The target is a YbaK/aminoacyl-tRNA synthetase-associated domain-containing protein from Archaea, and the binder is a 76-residue minibinder.

Target sequence: MGLEEVIESLGGEMINVGKPVKTVAQAVKATGVSPRQIIKSLVLISEKGPILAIVDGESKVSLEKIKQHFGEVRLATPEEVKEITGFEVGGVPPVGINIKTIVDPKVLENEFVIGGGGRIDKLCKLSPKKIVEYQKAEIIEIRE

Starting binder sequence: QSEIEKFLREYREYGGGFYQFLDAEDQIELADNWLELGLKKGIITEEELEIYKKRFREYYEEKFKEIEEEDEEEEQ

Every structure and every effect on binding described here was computed, taken from a structure prediction model's assessment of the interface, and none was measured.

## Glu10Gln/Gly16Thr/Gly17Asn

Against the starting design, the Glu10Gln/Gly16Thr/Gly17Asn variant was predicted to win on affinity, and it became the current lead. Glu10, in the binder's first helix, had sat near target Glu79, which carries the same charge; Gln10 only grazed target Thr77. At the end of that helix, residue 16 touched nothing on the target before or after. In the loop that follows, Asn17 packed against target Pro78, where Gly17 had made only slight contact. Nearby, binder Tyr14 gained a side-chain hydrogen bond to the backbone of target Leu75. Relief of the repulsion at Glu79 may have helped, but the three substitutions were not separated.

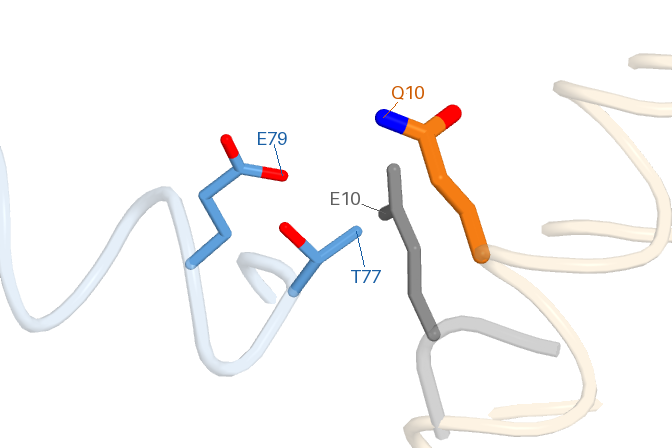
Close-up of Glu10Gln, with the old side chain in gray, the new one in orange, and target residues Thr77 and Glu79 in blue. The close-ups each come from a single predicted structure, whose polar contacts are dashed; the text goes by what most predictions agree on, which may be fewer bonds.

## Glu13Met

Glu13Met was predicted to weaken binding to the target, so the current lead stood. Glu13, in helix 1, had packed on target Pro78 despite lying close to the like-charged Glu79. Met13 made no steady contact with the target. Farther away, in helix 2, binder Glu29 lost its salt bridge with target Lys60 and Asp26 its packing on the same residue. The loss of that charge pairing probably contributed, though the contacts do not show how a change at position 13 reached so far.

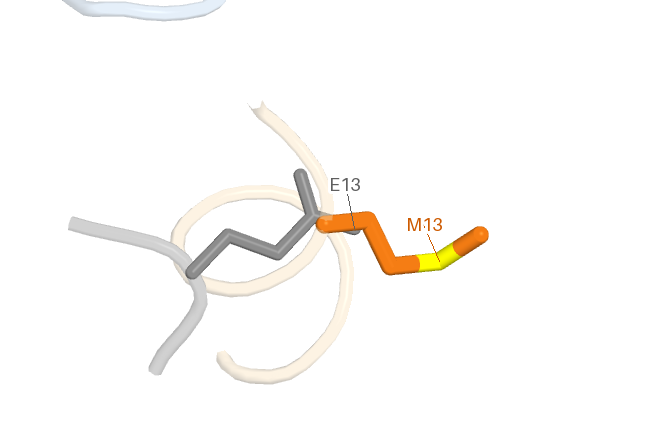
Close-up of Glu13Met, with the old binder laid onto the new pose; no target residue is close enough to be drawn.

## Glu25Thr/Glu29Arg/Lys40Gln

A binder edited by Glu25Thr/Glu29Arg/Lys40Gln was expected to bind the target far less strongly, and the current lead was kept. All three positions lie in helix 2. Glu25 had no steady target contact, Glu29 formed a salt bridge with target Lys60, and Lys40 lightly touched target Glu72. The model could not place the variant reliably, so its new contacts cannot be read. Replacing acidic Glu29 with Arg would set positive charge against positive Lys60, a likely part of the problem, but the blame cannot be divided among the three.

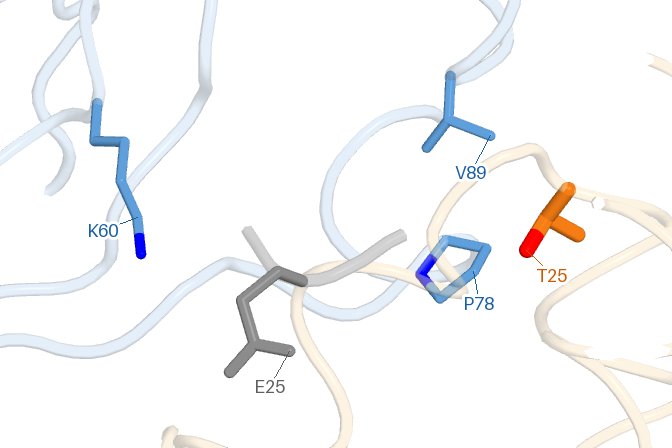
Close-up of Glu25Thr, with the variant laid onto the earlier design's pose and target residues Lys60, Pro78 and Val89 drawn.

## Asn17Tyr

Against the current lead, the Asn17Tyr variant was predicted to lose on affinity and was not carried forward. In the loop after helix 1, Asn17 had packed on target Pro78; Tyr17 packed on target Val89 instead. One contact was exchanged for another, so the contacts alone do not explain the loss. The much larger aromatic side chain may simply have fitted this spot less well.

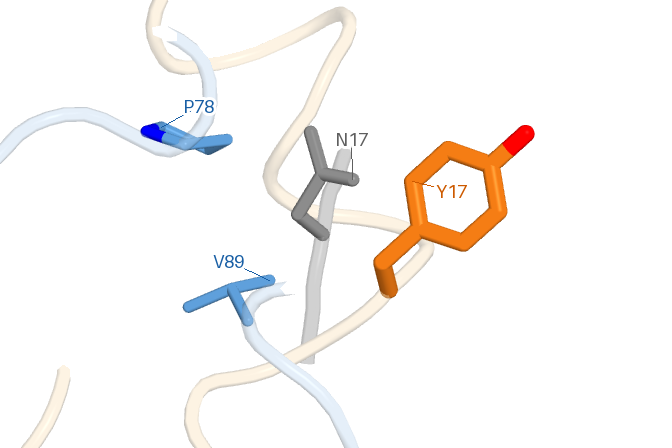
Close-up of Asn17Tyr, with target residues Pro78 and Val89 drawn.

## Trp34Phe

Trp34Phe was predicted to strengthen binding to the target by a large margin, and it became the current lead. Position 34, in helix 2, packed on target Arg74 with either side chain. The new contacts appeared in helix 1: binder Gln10 hydrogen-bonded to target Glu80, and Glu13 both hydrogen-bonded to and packed on target Thr77. Glu13 gave up its packing on Pro78, and binder Phe64 its packing on target Thr23. The smaller ring plausibly kept the aromatic contact with Arg74 while letting helix 1 settle better.

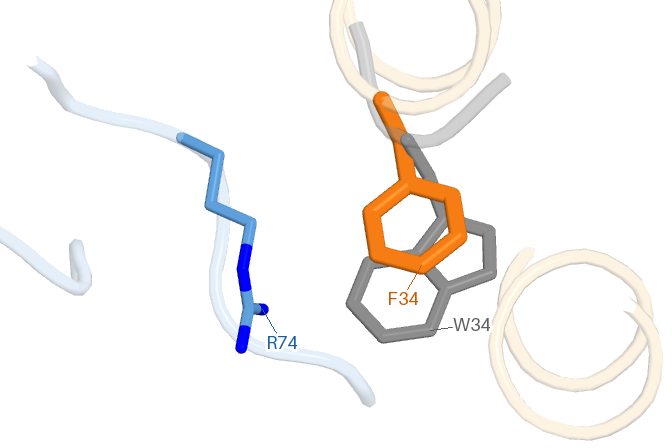
Close-up of Trp34Phe, with target residue Arg74 drawn.

## Lys65Arg

A binder edited by Lys65Arg was expected to bind the target about as strongly as before, and the current lead was retained. Residue 65, in helix 3, had no steady contact with the target as Lys or as Arg. The substitution also preserved the positive charge, which fits the absence of an effect.

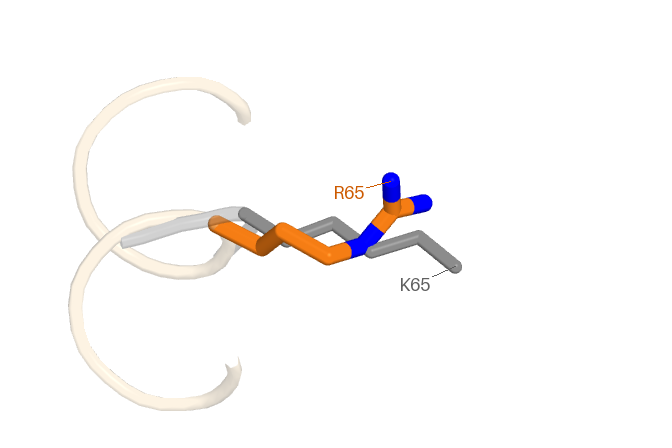
Close-up of Lys65Arg; no target residue is close enough to be drawn.

## Glu13Leu/Tyr19Arg/Gln20Tyr

Against the current lead, the Glu13Leu/Tyr19Arg/Gln20Tyr variant was predicted to lose heavily on affinity, and it was dropped. Before the change, Glu13 engaged target Thr77. In the loop between helices 1 and 2, Tyr19 packed on target Leu75, Pro78 and Val89 and hydrogen-bonded through its side chain to the backbone of Ala76. Gln20's side chain hydrogen-bonded to the backbone of target Val21 and Gly90. No trustworthy pose emerged for the variant. Arg19 replaced an aromatic residue in a largely nonpolar patch, a probable handicap, but the three effects cannot be told apart.

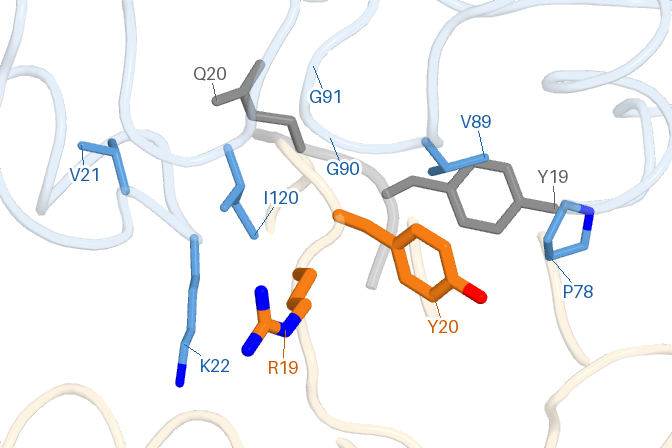
Close-up of Gln20Tyr and Tyr19Arg, with target residues Val21, Lys22, Pro78, Val89, Gly90, Gly91 and Ile120 drawn.

## Lys6Arg

Lys6Arg was predicted to leave binding to the target essentially unchanged, and the current lead stayed in place. Residue 6, in helix 1, had no steady target contact in either form, and its charge was conserved. Binder Asp71 stopped packing on target Gln26, evidently at little cost.

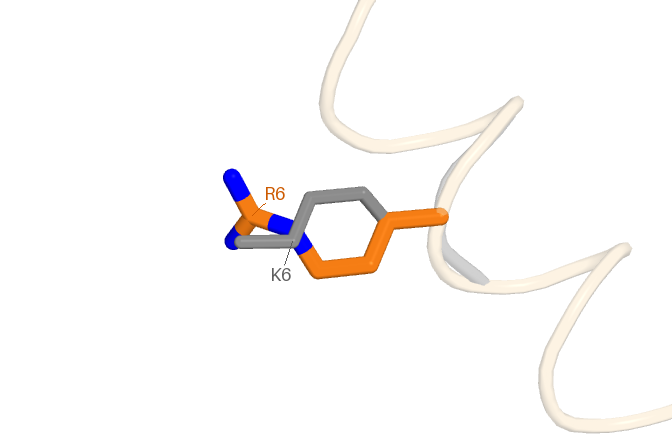
Close-up of Lys6Arg; no target residue is close enough to be drawn.

## Tyr14Trp/Phe21Tyr/Glu29Arg

A binder edited by Tyr14Trp/Phe21Tyr/Glu29Arg was expected to bind the target much less strongly, so the current lead remained. In helix 1, Trp14 kept the packing on target Leu75 and Thr77 but lost Tyr14's hydrogen bond to the backbone of Leu75. In the loop, Tyr21 kept most of Phe21's packing, exchanging target Gly115 for Lys40. In helix 2, Arg29 gave up the salt bridge with target Lys60 and formed one with Glu144. The lost polar contacts at Leu75 and Lys60 are plausible causes, but their shares are unknown.

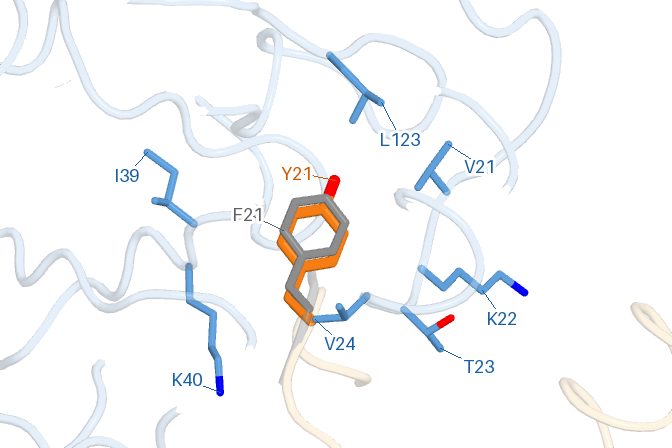
Close-up of Phe21Tyr, with target residues Val21, Lys22, Thr23, Val24, Ile39, Lys40 and Leu123 drawn.

## Glu13Lys/Gln20Asp/Glu75Asp

Against the current lead, the Glu13Lys/Gln20Asp/Glu75Asp variant was predicted to lose on affinity by a wide margin, and it was set aside. Two salt bridges appeared: Lys13 with target Glu79, and Asp75, in helix 3, with target Lys29. Asp20 hydrogen-bonded to the backbone of target Gly90, Gly91 and Val92, but Gln20's link to Val21 was gone, as was the backbone hydrogen bond between binder Phe21 and target Lys22. The new charge pairs evidently did not make up for the disturbed loop, although three changes were made at once.

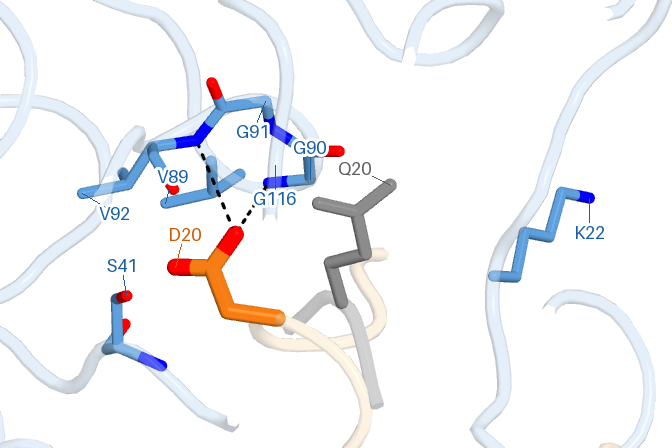
Close-up of Gln20Asp, with target residues Lys22, Ser41, Val89, Gly90, Gly91, Val92 and Gly116 drawn.

## Gly38Phe

Gly38Phe was predicted to weaken binding to the target greatly, and the current lead held. Residue 38, in helix 2, had no steady target contact before or after, so the effect must have been indirect. Binder Phe34 gained packing on target Thr77, while Glu13 lost its contacts with that residue and Gln10 its hydrogen bond to target Glu80. Putting a bulky ring where there had been no side chain probably displaced neighboring parts of the binder.

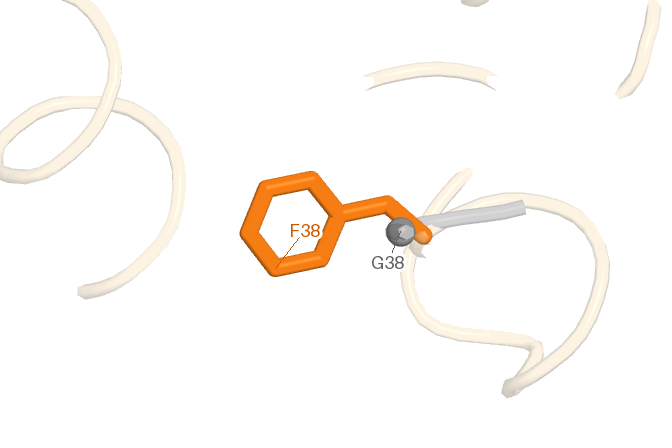
Close-up of Gly38Phe, with the old binder laid onto the new pose; no target residue is close enough to be drawn.

## Glu13Lys

A binder edited by Glu13Lys alone was expected to bind the target far less strongly, and the current lead was kept. Glu13 had hydrogen-bonded to and packed on target Thr77; Lys13 packed on target Pro78 and formed no salt bridge with Glu79. Tyr14 lost its hydrogen bond to the Leu75 backbone, Asn17 its packing on Val89, and Tyr19 its packing on Pro78. Opposite charge near Glu79 looks attractive on paper, but here it apparently did not repay the loss of these contacts.

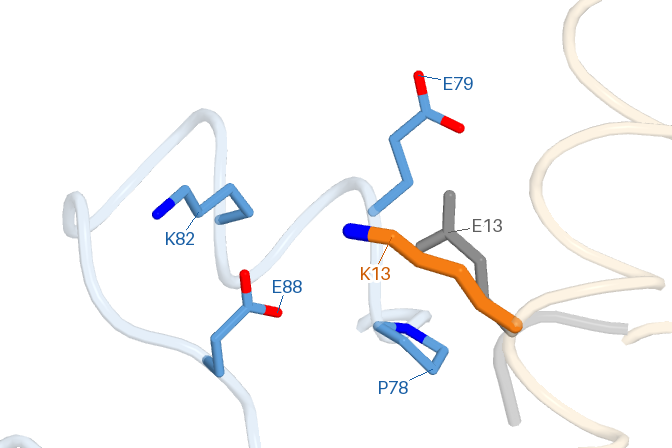
Close-up of Glu13Lys, with the old binder laid onto the new pose and target residues Pro78, Glu79, Lys82 and Glu88 drawn.

## Glu13Gln/Asn17Asp/Glu75Gln

Against the current lead, the Glu13Gln/Asn17Asp/Glu75Gln variant was predicted to tie on affinity and was not carried forward. Gln13 kept the hydrogen bond to target Thr77 and added one to Glu79. Asp17 packed on target Val89 just as Asn17 had, and residue 75 touched target Lys29 only lightly in both forms. Neutral, polar Gln probably preserved what mattered at position 13, though offsetting effects cannot be excluded.

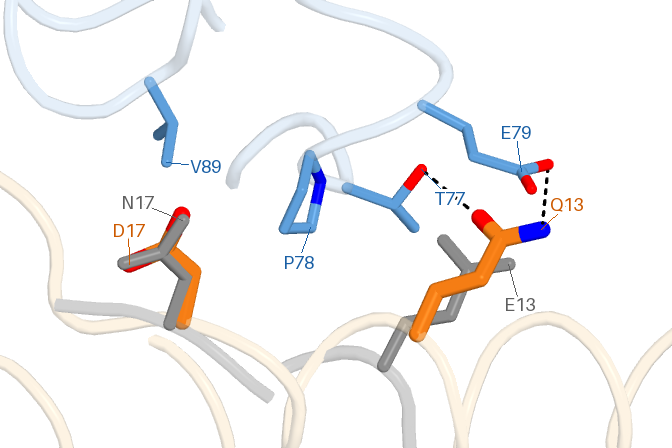
Close-up of Glu13Gln and Asn17Asp, with target residues Thr77, Pro78, Glu79 and Val89 drawn.

## Gln20Asp/Phe21Ile/Ile67Gly

Gln20Asp/Phe21Ile/Ile67Gly was predicted to weaken binding to the target severely, so the current lead stood. The binder adopted a different pose. Phe21 had packed on a broad set of target residues, including Val21, Val24, Ala27 and Ile38; Ile21 packed only on Lys40 and Val61. Asp20 now paired with target Lys40, and Gly67, in helix 3, lost Ile67's slight contacts. The smaller, nonaromatic Ile may have anchored the loop poorly, but the substitutions were not tested apart.

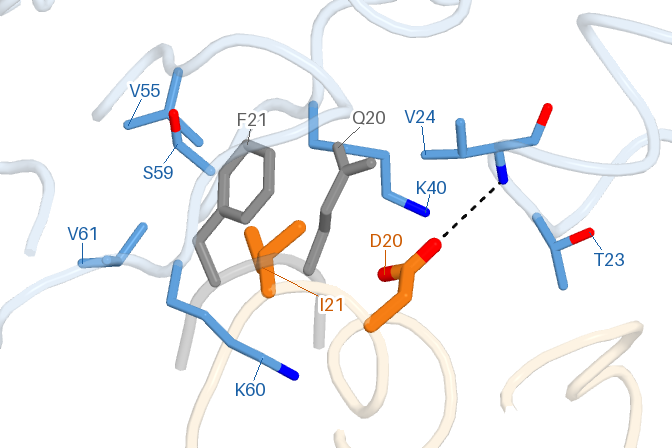
Close-up of Phe21Ile and Gln20Asp, with the old binder laid onto the new pose and target residues Thr23, Val24, Lys40, Val55, Ser59, Lys60 and Val61 drawn.

## Glu13Asp/Asp26Tyr/Leu30Tyr

A binder edited by Glu13Asp/Asp26Tyr/Leu30Tyr was expected to bind the target far less strongly, and the current lead was retained. The shorter Asp13 only brushed target Pro78. In helix 2, Tyr26 packed on target Lys60 and Val61 but could not replace Asp26's salt bridges with Lys40 and Lys60. Tyr30 still packed on target Leu63 and Leu75 but no longer on Val61. Losing a negative charge beside two lysines is a likely contributor, one of several.

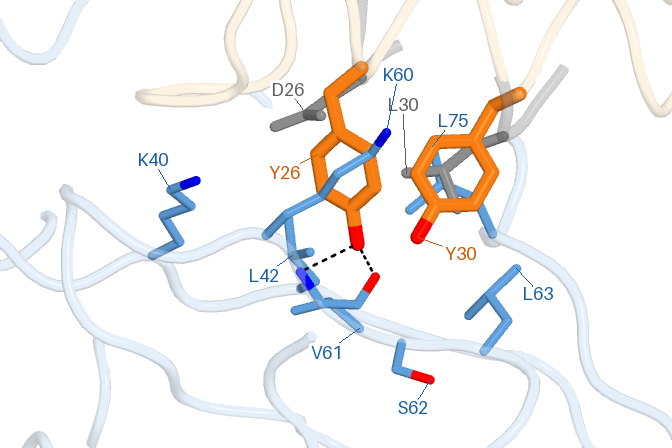
Close-up of Asp26Tyr and Leu30Tyr, with target residues Lys40, Leu42, Lys60, Val61, Ser62, Leu63 and Leu75 drawn.

## Gln10Leu/Tyr14Glu/Phe18Ile

Against the current lead, the Gln10Leu/Tyr14Glu/Phe18Ile variant was predicted to lose on affinity by a large margin, and it was discarded. Leu10 packed on target Pro78 and Glu79 but lost Gln10's hydrogen bond to Glu80. Glu14 made no steady contact, forfeiting Tyr14's packing on target Leu75 and Thr77 as well as its hydrogen bond. Ile18, in the loop, grazed target Val89 and Gly90 much as Phe18 had. The missing aromatic ring at position 14 probably mattered, though its share is uncertain.

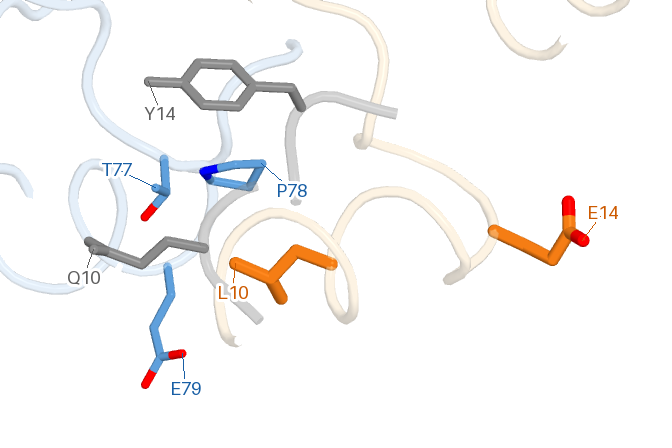
Close-up of Tyr14Glu and Gln10Leu, with the old binder laid onto the new pose and target residues Thr77, Pro78 and Glu79 drawn.

## Ser2Asn/Phe18Val/Glu25Asp

Ser2Asn/Phe18Val/Glu25Asp was predicted to strengthen binding to the target, and it became the current lead. Residues 2 and 25, in helices 1 and 2, had no steady target contact in either form. Val18 touched target Val89 and Gly90 lightly, as Phe18 had, and added a slight contact with Lys22. Elsewhere, binder Glu13 packed on target Pro78, Gln20 on Lys22, and Phe64 on Thr23, while Asp71 lost a hydrogen bond to Gln26. The smaller Val18 may have let the loop sit closer, but the contacts do not settle which substitution helped.

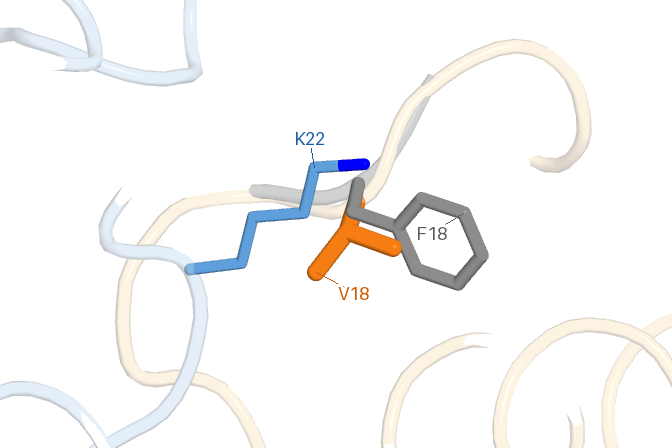
Close-up of Phe18Val, with target residue Lys22 drawn.

## Val18Leu/Tyr19Asn/Lys40Arg

A binder edited by Val18Leu/Tyr19Asn/Lys40Arg was expected to bind the target less strongly, and the current lead was kept. Asn19 still packed on target Leu75 and Val89 but lost Tyr19's packing on Pro78 and its hydrogen bond to the Ala76 backbone. Leu18 remained a light contact, and Arg40 kept Lys40's salt bridge with target Glu72. The smaller, nonaromatic Asn19 is the likeliest weak point, though it was not tested alone.

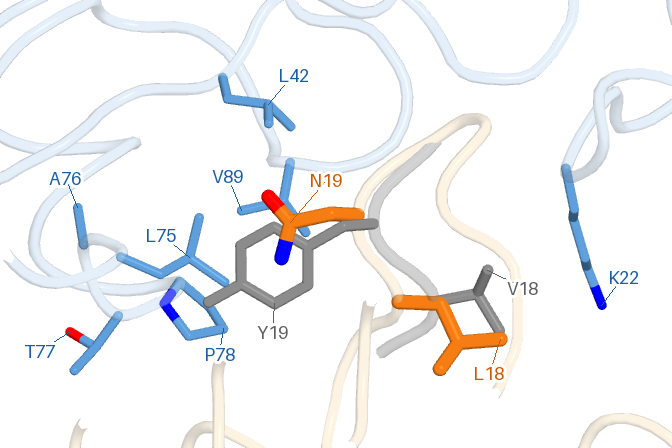
Close-up of Tyr19Asn and Val18Leu, with target residues Lys22, Leu42, Leu75, Ala76, Thr77, Pro78 and Val89 drawn.

## The best design

The best design overall was the Ser2Asn/Phe18Val/Glu25Asp variant, which also carried Glu10Gln, Gly16Thr, Gly17Asn and Trp34Phe. It was predicted to bind far more strongly than the starting design.

Final binder sequence: QNEIEKFLRQYREYGTNVYQFLDADDQIELADNFLELGLKKGIITEEELEIYKKRFREYYEEKFKEIEEEDEEEEQ

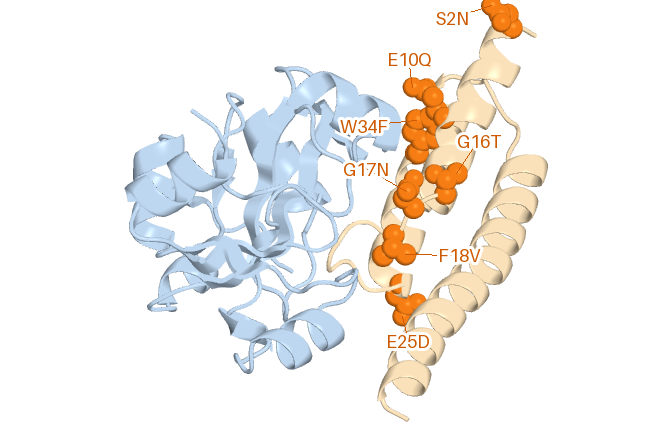
The whole final complex, with the target in pale blue, the binder in pale orange, and the side chains that differ from the start as orange spheres.

## What this target wants from a binder

The predictions favor a loop with Tyr19, Gln20 and Phe21 at its core. Phe21 fills a mostly nonpolar pocket, Tyr19 covers target Leu75, Pro78 and Val89, and Gln20 reaches the backbone of Val21 and Gly90. Every variant that changed any of the three was predicted to do worse, but always alongside other substitutions.

In helix 1, the predictions favor Tyr14 and a polar residue at position 13 that can reach target Thr77. Met13 and Lys13 lost on their own, while Gln13 appeared in a variant that tied. In helix 2, they favor Phe over Trp at position 34, Gly at position 38, and Leu30 against target Leu63 and Leu75. Acidic residues at positions 26 and 29 suit target Lys40 and Lys60, although replacements there were tested only in combination.

Asn17 was preferred to Tyr17, and Arg served as well as Lys at positions 6 and 65, away from the interface. The main things to avoid are bulk at position 38, positive charge at position 13, and, more tentatively, the loss of negative charge beside the target's lysines.